# Building a minibinder along a strand of NusA

A tryptophan is the landmark of this site on transcription elongation factor NusA from Thermoprotei. It sits on a strand that is otherwise rich in serine and threonine, with a helix and two arginines nearby. The binder is an 84-residue miniprotein.

Target sequence, possibly a single domain of the protein: MKIPFCTFCVKTRVFCNKCQSLLDSGEYSMLDVDVSDALLNIATGKMEETLRNVEYVKSYEIGNLVIVVLRGIRALPRSIIQQVEYELERALNKKVKVVEKGVNVNELASQLASPARILTTSTSWLPDGTTETIVRITRGELKRLPFKPSELARILSQISGTNIRVEITK

Starting binder: GFRLVEEEVTPLLDLIRKKFQDVRTKKDGTKVINTITLVFDKNGKSVYYELEQYVNGKLVRKFAGKNGPDLDEAIAQFEKLLNQ

All structures and outcomes here are model predictions, and none comes from an experiment.

The binder's first strand pairs with the target's, with backbone hydrogen bonds from binder V5, E7 and V9 to target W125, T123 and T121, respectively. Each mutant is made from the template, the best design so far, and compared with it. Edits always refer to the binder.

## The paired strands and the adjoining loop

Problem: What does E7S+P11Y do, with one edit in the first strand and one in the loop after it?

Solution: Predicted affinity is about the same, so the template stays. S7 keeps the glutamate's backbone bond to target T123 and its packing on W125. Whereas P11 rests only on target I118, Y11 lies against N106, S110, I118, T120 and T121, and hydrogen bonds to T121 and the backbones of N106 and L119. Binder T10 loses its contact with target T120, and the larger footprint brings no net gain.

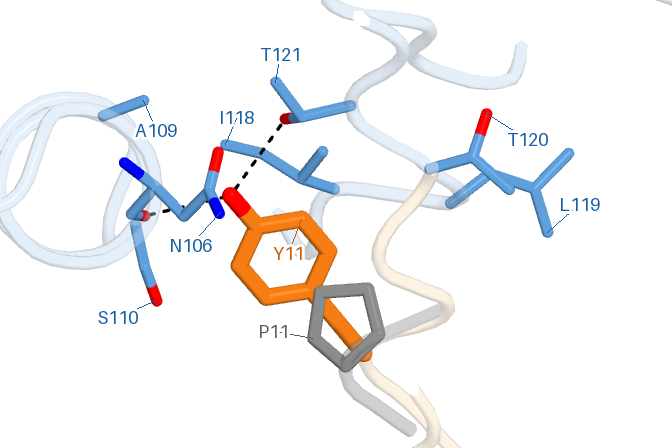
P11Y near target N106, S110, I118 and T121, with the old side chain gray, the new one orange and target residues blue. Throughout, dashed lines are the polar contacts of just the one model drawn; only those that persist from model to model count as bonds in the text.

Problem: How does V5M+E8Q, in the first strand, compare?

Solution: The mutant is a poorer predicted binder. M5 preserves the backbone bond to target W125. Q8 still lies on target T120 and S122 and hydrogen bonds to S122, but its neutral amide cannot make the salt bridge that E8 forms with target R136. The lost charge is the likely cause, though V5M may contribute.

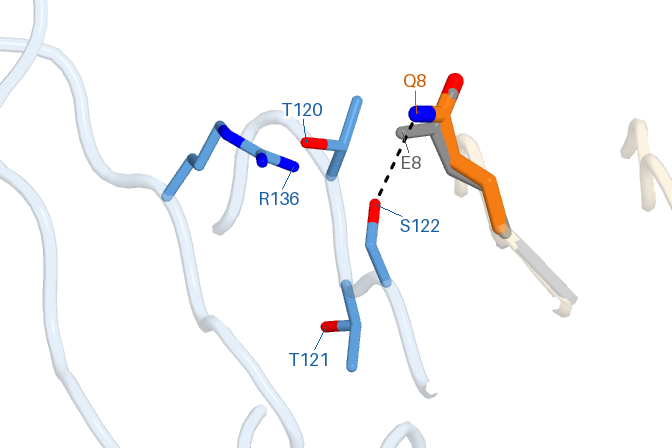
E8Q beside target T120, S122 and R136.

Problem: What happens when E6F puts an aromatic ring on this strand?

Solution: The edit is computed to be favorable, and the mutant becomes the template. E6 only grazes the target from S122 to W125, while F6 settles against S122. A ring can cover a small side chain like serine, and it probably serves better than a charge with no partner.

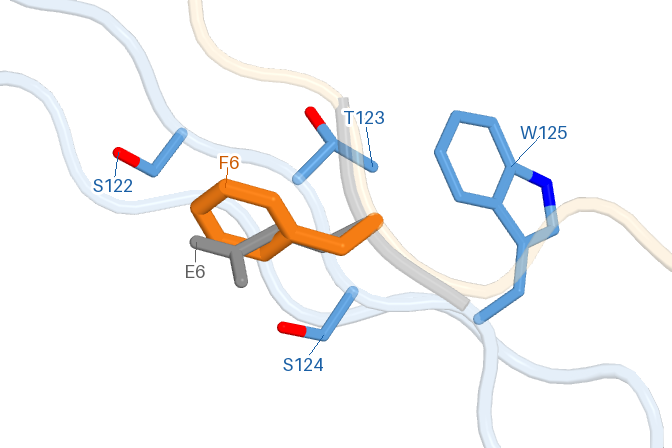
E6F opposite target S122 through W125.

Problem: And an aromatic ring two residues along, with E8W?

Solution: This mutant is far less likely to bind, by the model. It has no reliable pose, so its contacts cannot be read. Tryptophan removes the charge that pairs with target R136, and its bulk may fit poorly where E8 lies across T120 and S122.

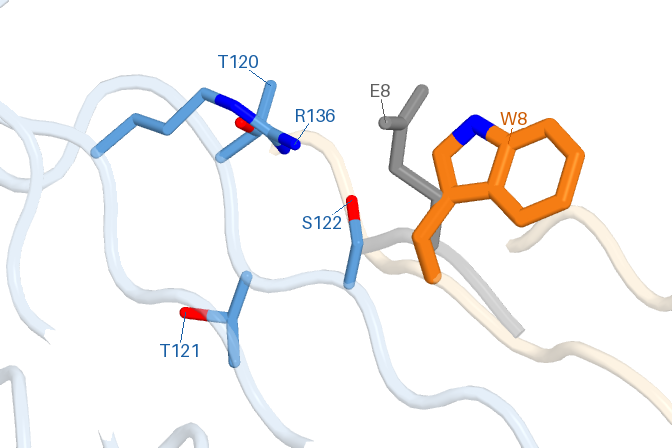
E8W laid onto the template's pose, near target T120, S122 and R136.

Problem: How does F6E+L51A+G68P+P69A fare, with edits in the first strand, the fourth strand and a later loop?

Solution: It scores below the template. Back as glutamate, position 6 gives up its packing on target S122 and only brushes the strand. The other edited positions have no stable target contact before or after. Undoing E6F could explain the decline, but effects on the binder's own fold cannot be excluded.

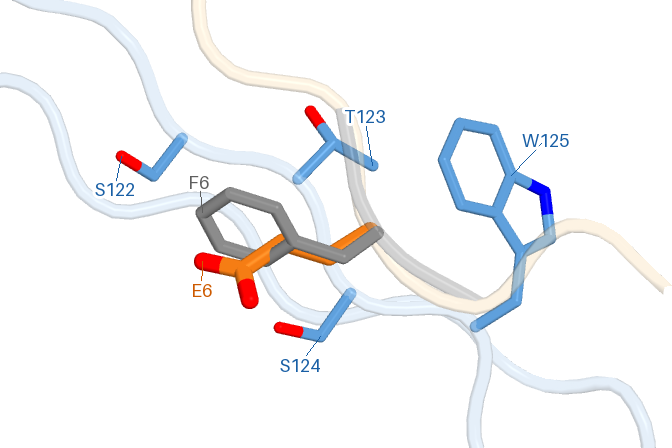
F6E alongside target S122 through W125.

Problem: What comes of rewriting much of the first strand with V5E+F6Y+E7Q+V9A?

Solution: Predicted affinity is much lower. The model cannot place this mutant with confidence. In the template, these positions supply the backbone pairing along with packing on target S122, W125 and N106. Valine favors strand structure, so replacing both valines may loosen the pairing, but no single edit can be blamed.

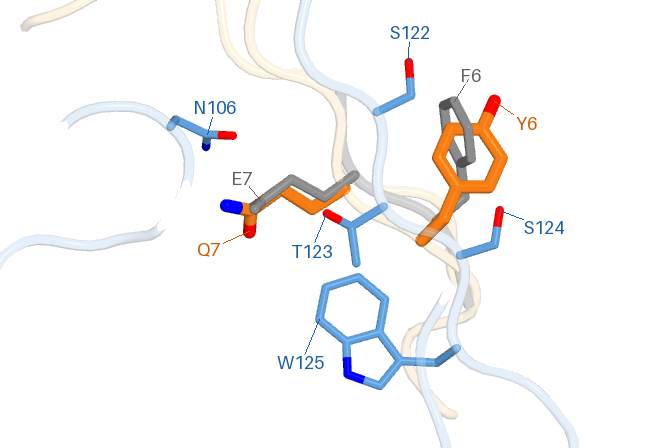
F6Y and E7Q laid onto the template's pose, near target N106 and S122 through W125.

Problem: What about two chemically conservative edits, F6Y+E8D?

Solution: Together they are computed to be strongly unfavorable. Y6 keeps the packing on target S122 and adds a hydrogen bond to it, plus contact with S124. D8 still touches S122 but loses the hydrogen bond there, the packing on T120 and the salt bridge to R136. Aspartate is one methylene shorter than glutamate, which suggests that reach matters as well as charge, although the edits are not separated.

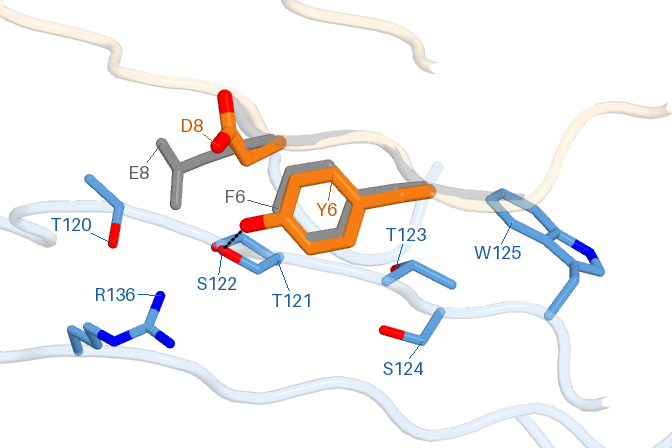
F6Y and E8D facing target T120 through W125 and R136.

Problem: How does the first strand respond to the polar pair L4D+F6Q?

Solution: The result is a poorer predicted binder. D4 still lies against target W125, though a carboxylate is generally a less suitable partner for an indole than leucine is. Q6 trades packing on target S122 for a hydrogen bond to S124, and binder V9 loses contact with target N106. Reduced nonpolar contact is a plausible cause, with either edit possibly responsible.

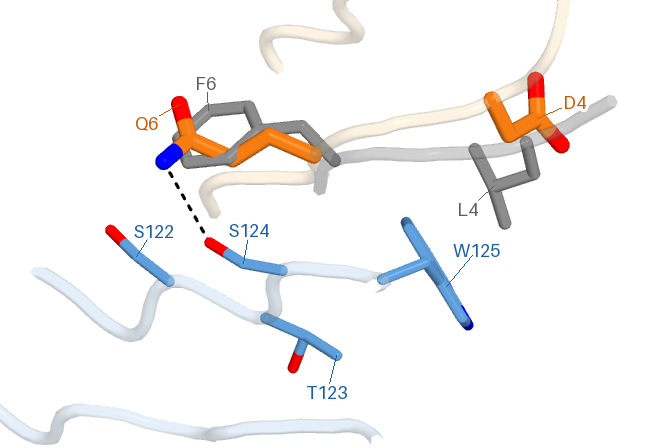
F6Q and L4D near target S122 through W125.

Problem: What is the effect of F6Y+E8R+V9G+L12R, spanning strand and loop?

Solution: The mutant scores far below the template. No dependable pose emerges. On the template's geometry, R8 would face target R136, and R12 would sit near target R117, which L12 only skims. G9 also removes the side chain that touches target N106. Charge repulsion and a floppier strand are both possible reasons.

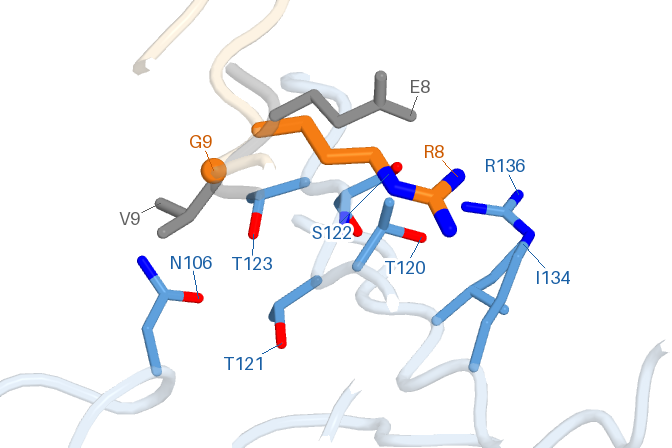
E8R and V9G laid onto the template's pose, near target N106, T121 and R136.

## Beside the target's helix

Problem: What does the loop edit P11Y do alone, now that the template carries F6?

Solution: Predicted affinity is essentially unchanged, and the edit is not kept. In this template P11 has only glancing contact with target I118, L119 and T120. Y11 again spans helix and strand, making the same contacts as before, including a backbone bond to L119 that proline, lacking an amide hydrogen, could not donate. Binder E8 meanwhile loses its hydrogen bond to target S122, which may offset some of the gain.

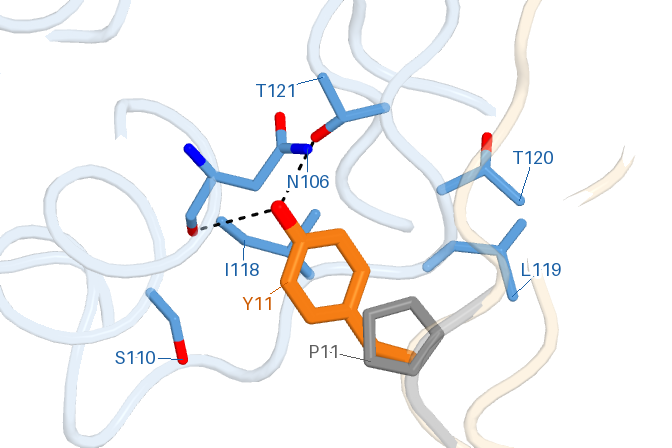
P11Y among target N106, S110 and I118 through T121.

Problem: What if the tyrosine comes with a strand edit, as V9L+P11Y?

Solution: This is a better predicted binder, and both edits enter the template. L9 has the same partners as valine, packing on target N106 and pairing with the T121 backbone, while Y11 makes its familiar contacts. Since P11Y alone is neutral, V9L makes the difference here. The longer leucine may fit more snugly against the helix, though it is untested without Y11.

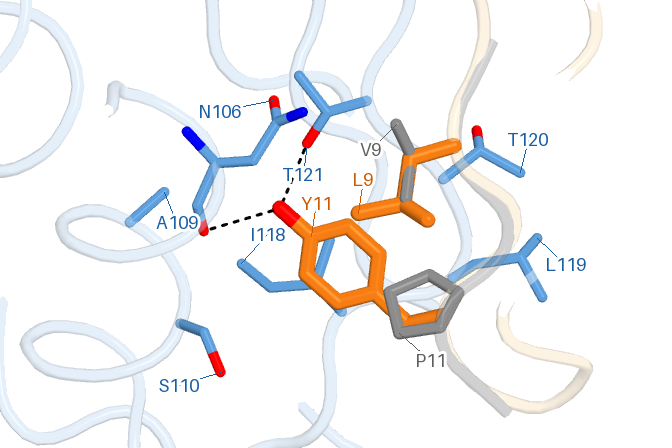
P11Y and V9L beside target N106, A109, S110 and T121.

## The binder's fourth strand

Problem: Does Y48D matter?

Solution: The mutant scores level with the template, which is retained. Neither tyrosine nor aspartate at this position has a lasting contact with the target, which fits the lack of effect from so large a chemical change.

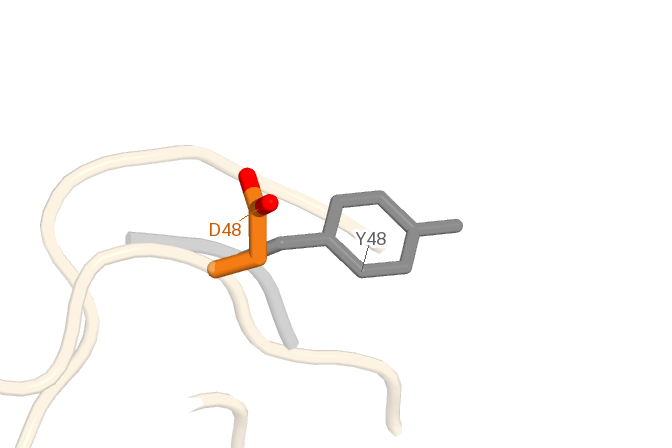
Y48D, with no target residue close enough to be drawn.

## Along the target's strand, between W125 and R117

Problem: What follows from reversing a charge in the first strand with E8K?

Solution: Predicted affinity is far lower. K8 keeps only the packing on target T120, losing both the contact with S122 and the salt bridge to R136, which would now tend to repel it. Every mutant that replaces E8 does worse, consistent with a need for a negative charge long enough to reach that arginine.

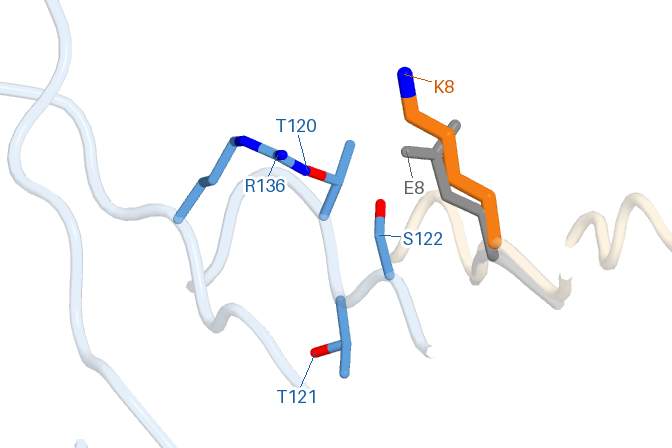
E8K near target T120, S122 and R136.

Problem: How does L9N, a polar residue of similar size, compare?

Solution: By the model, it is less likely to bind. N9 holds the backbone bond to target T121 but no longer packs against N106. Although that target residue is polar, it seems to serve here as a surface for a nonpolar side chain.

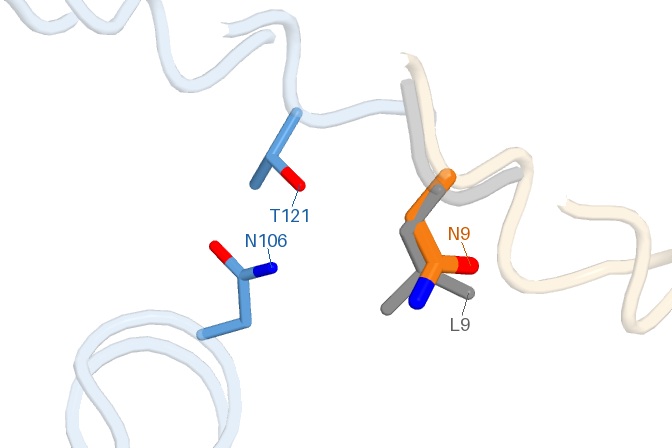
L9N next to target N106 and T121.

Problem: What about exchanging one hydrophobic residue for another with L4M?

Solution: The edit is computed to be highly unfavorable. The binder adopts a different pose, in which M4 has no steady target contact, whereas L4 rests on target W125. Leucine may help hold this end of the strand. However, aspartate keeps that contact in an earlier template, so side-chain chemistry alone does not explain the shift.

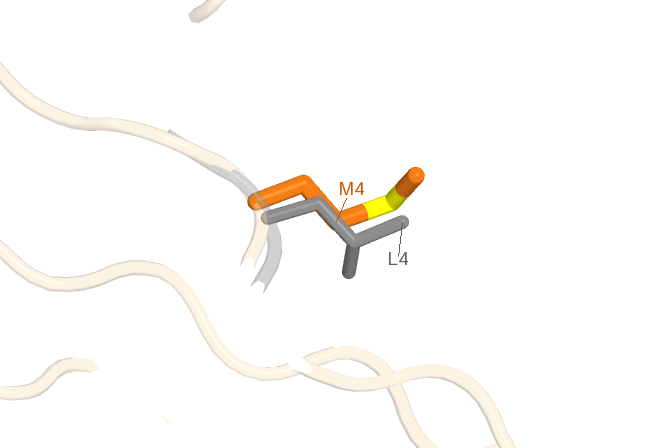
L4M with the old binder laid onto the new pose, and no target residue close enough to be drawn.

Problem: How does E7S+L12D fare, with edits in the first strand and its loop?

Solution: It is a much poorer predicted binder. The model finds no trustworthy arrangement for the complex. In the template, E7 pairs with target T123 and touches W125, while L12 has no stable contact. Serine preserves both E7 contacts in an earlier mutant, so the contacts offer no clear explanation.

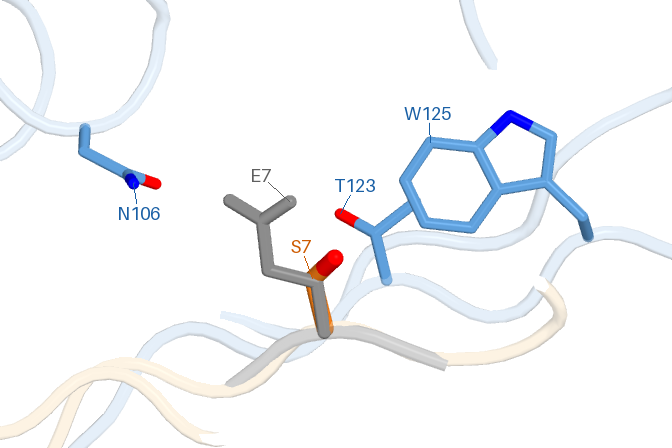
E7S laid onto the template's pose, near target N106, T123 and W125.

Problem: What happens with E7S+L12D+I16T+Y48D, which adds edits in the second and fourth strands?

Solution: The mutant scores above the template and replaces it. S7 keeps the backbone bond to target T123 and the packing on W125, and D12 gains a salt bridge with target R117. Positions 16 and 48 make no steady target contact before or after, yet without their edits the mutant does far worse. They may act through the binder's fold, but the contacts do not show how, and no one edit can take the credit.

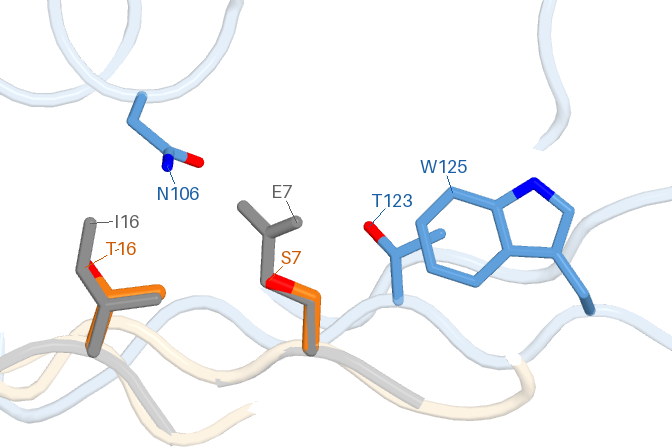
E7S and I16T, shown with target N106, T123 and W125.

## What the site asks of a binder

The best design carries E6F+E7S+V9L+P11Y+L12D+I16T+Y48D. It is a far better predicted binder than the start, and its modelled interface is confident.

Final binder: GFRLVFSELTYDLDLTRKKFQDVRTKKDGTKVINTITLVFDKNGKSVDYELEQYVNGKLVRKFAGKNGPDLDEAIAQFEKLLNQ

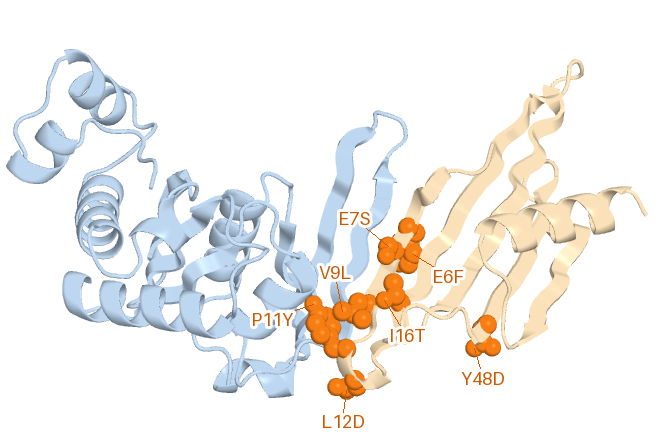
The final complex, with the target pale blue, the binder pale orange and side chains that differ from the start as orange spheres.

The predictions favor a binder strand whose backbone, at positions 5, 7 and 9, pairs with target W125, T123 and T121. Along it, they favor leucine at 4 against W125, phenylalanine at 6 over S122, glutamate at 8 reaching R136, and leucine at 9 against N106. Binder T10 rests on target T120, and position 7 can be glutamate or serine, depending on the other edits.

In the loop, tyrosine at 11 bridges the target's helix and strand, but it is part of a predicted gain only alongside L9. Aspartate at 12 can pair with target R117, though it appears in a favorable design only with T16 and D48.

The predictions argue most consistently against replacing binder E8, especially with a positive or bulky residue. They also disfavor methionine at 4, glutamate at 6 and asparagine at 9, and they give no reason to trade nonpolar packing along the strand for extra hydrogen bonds.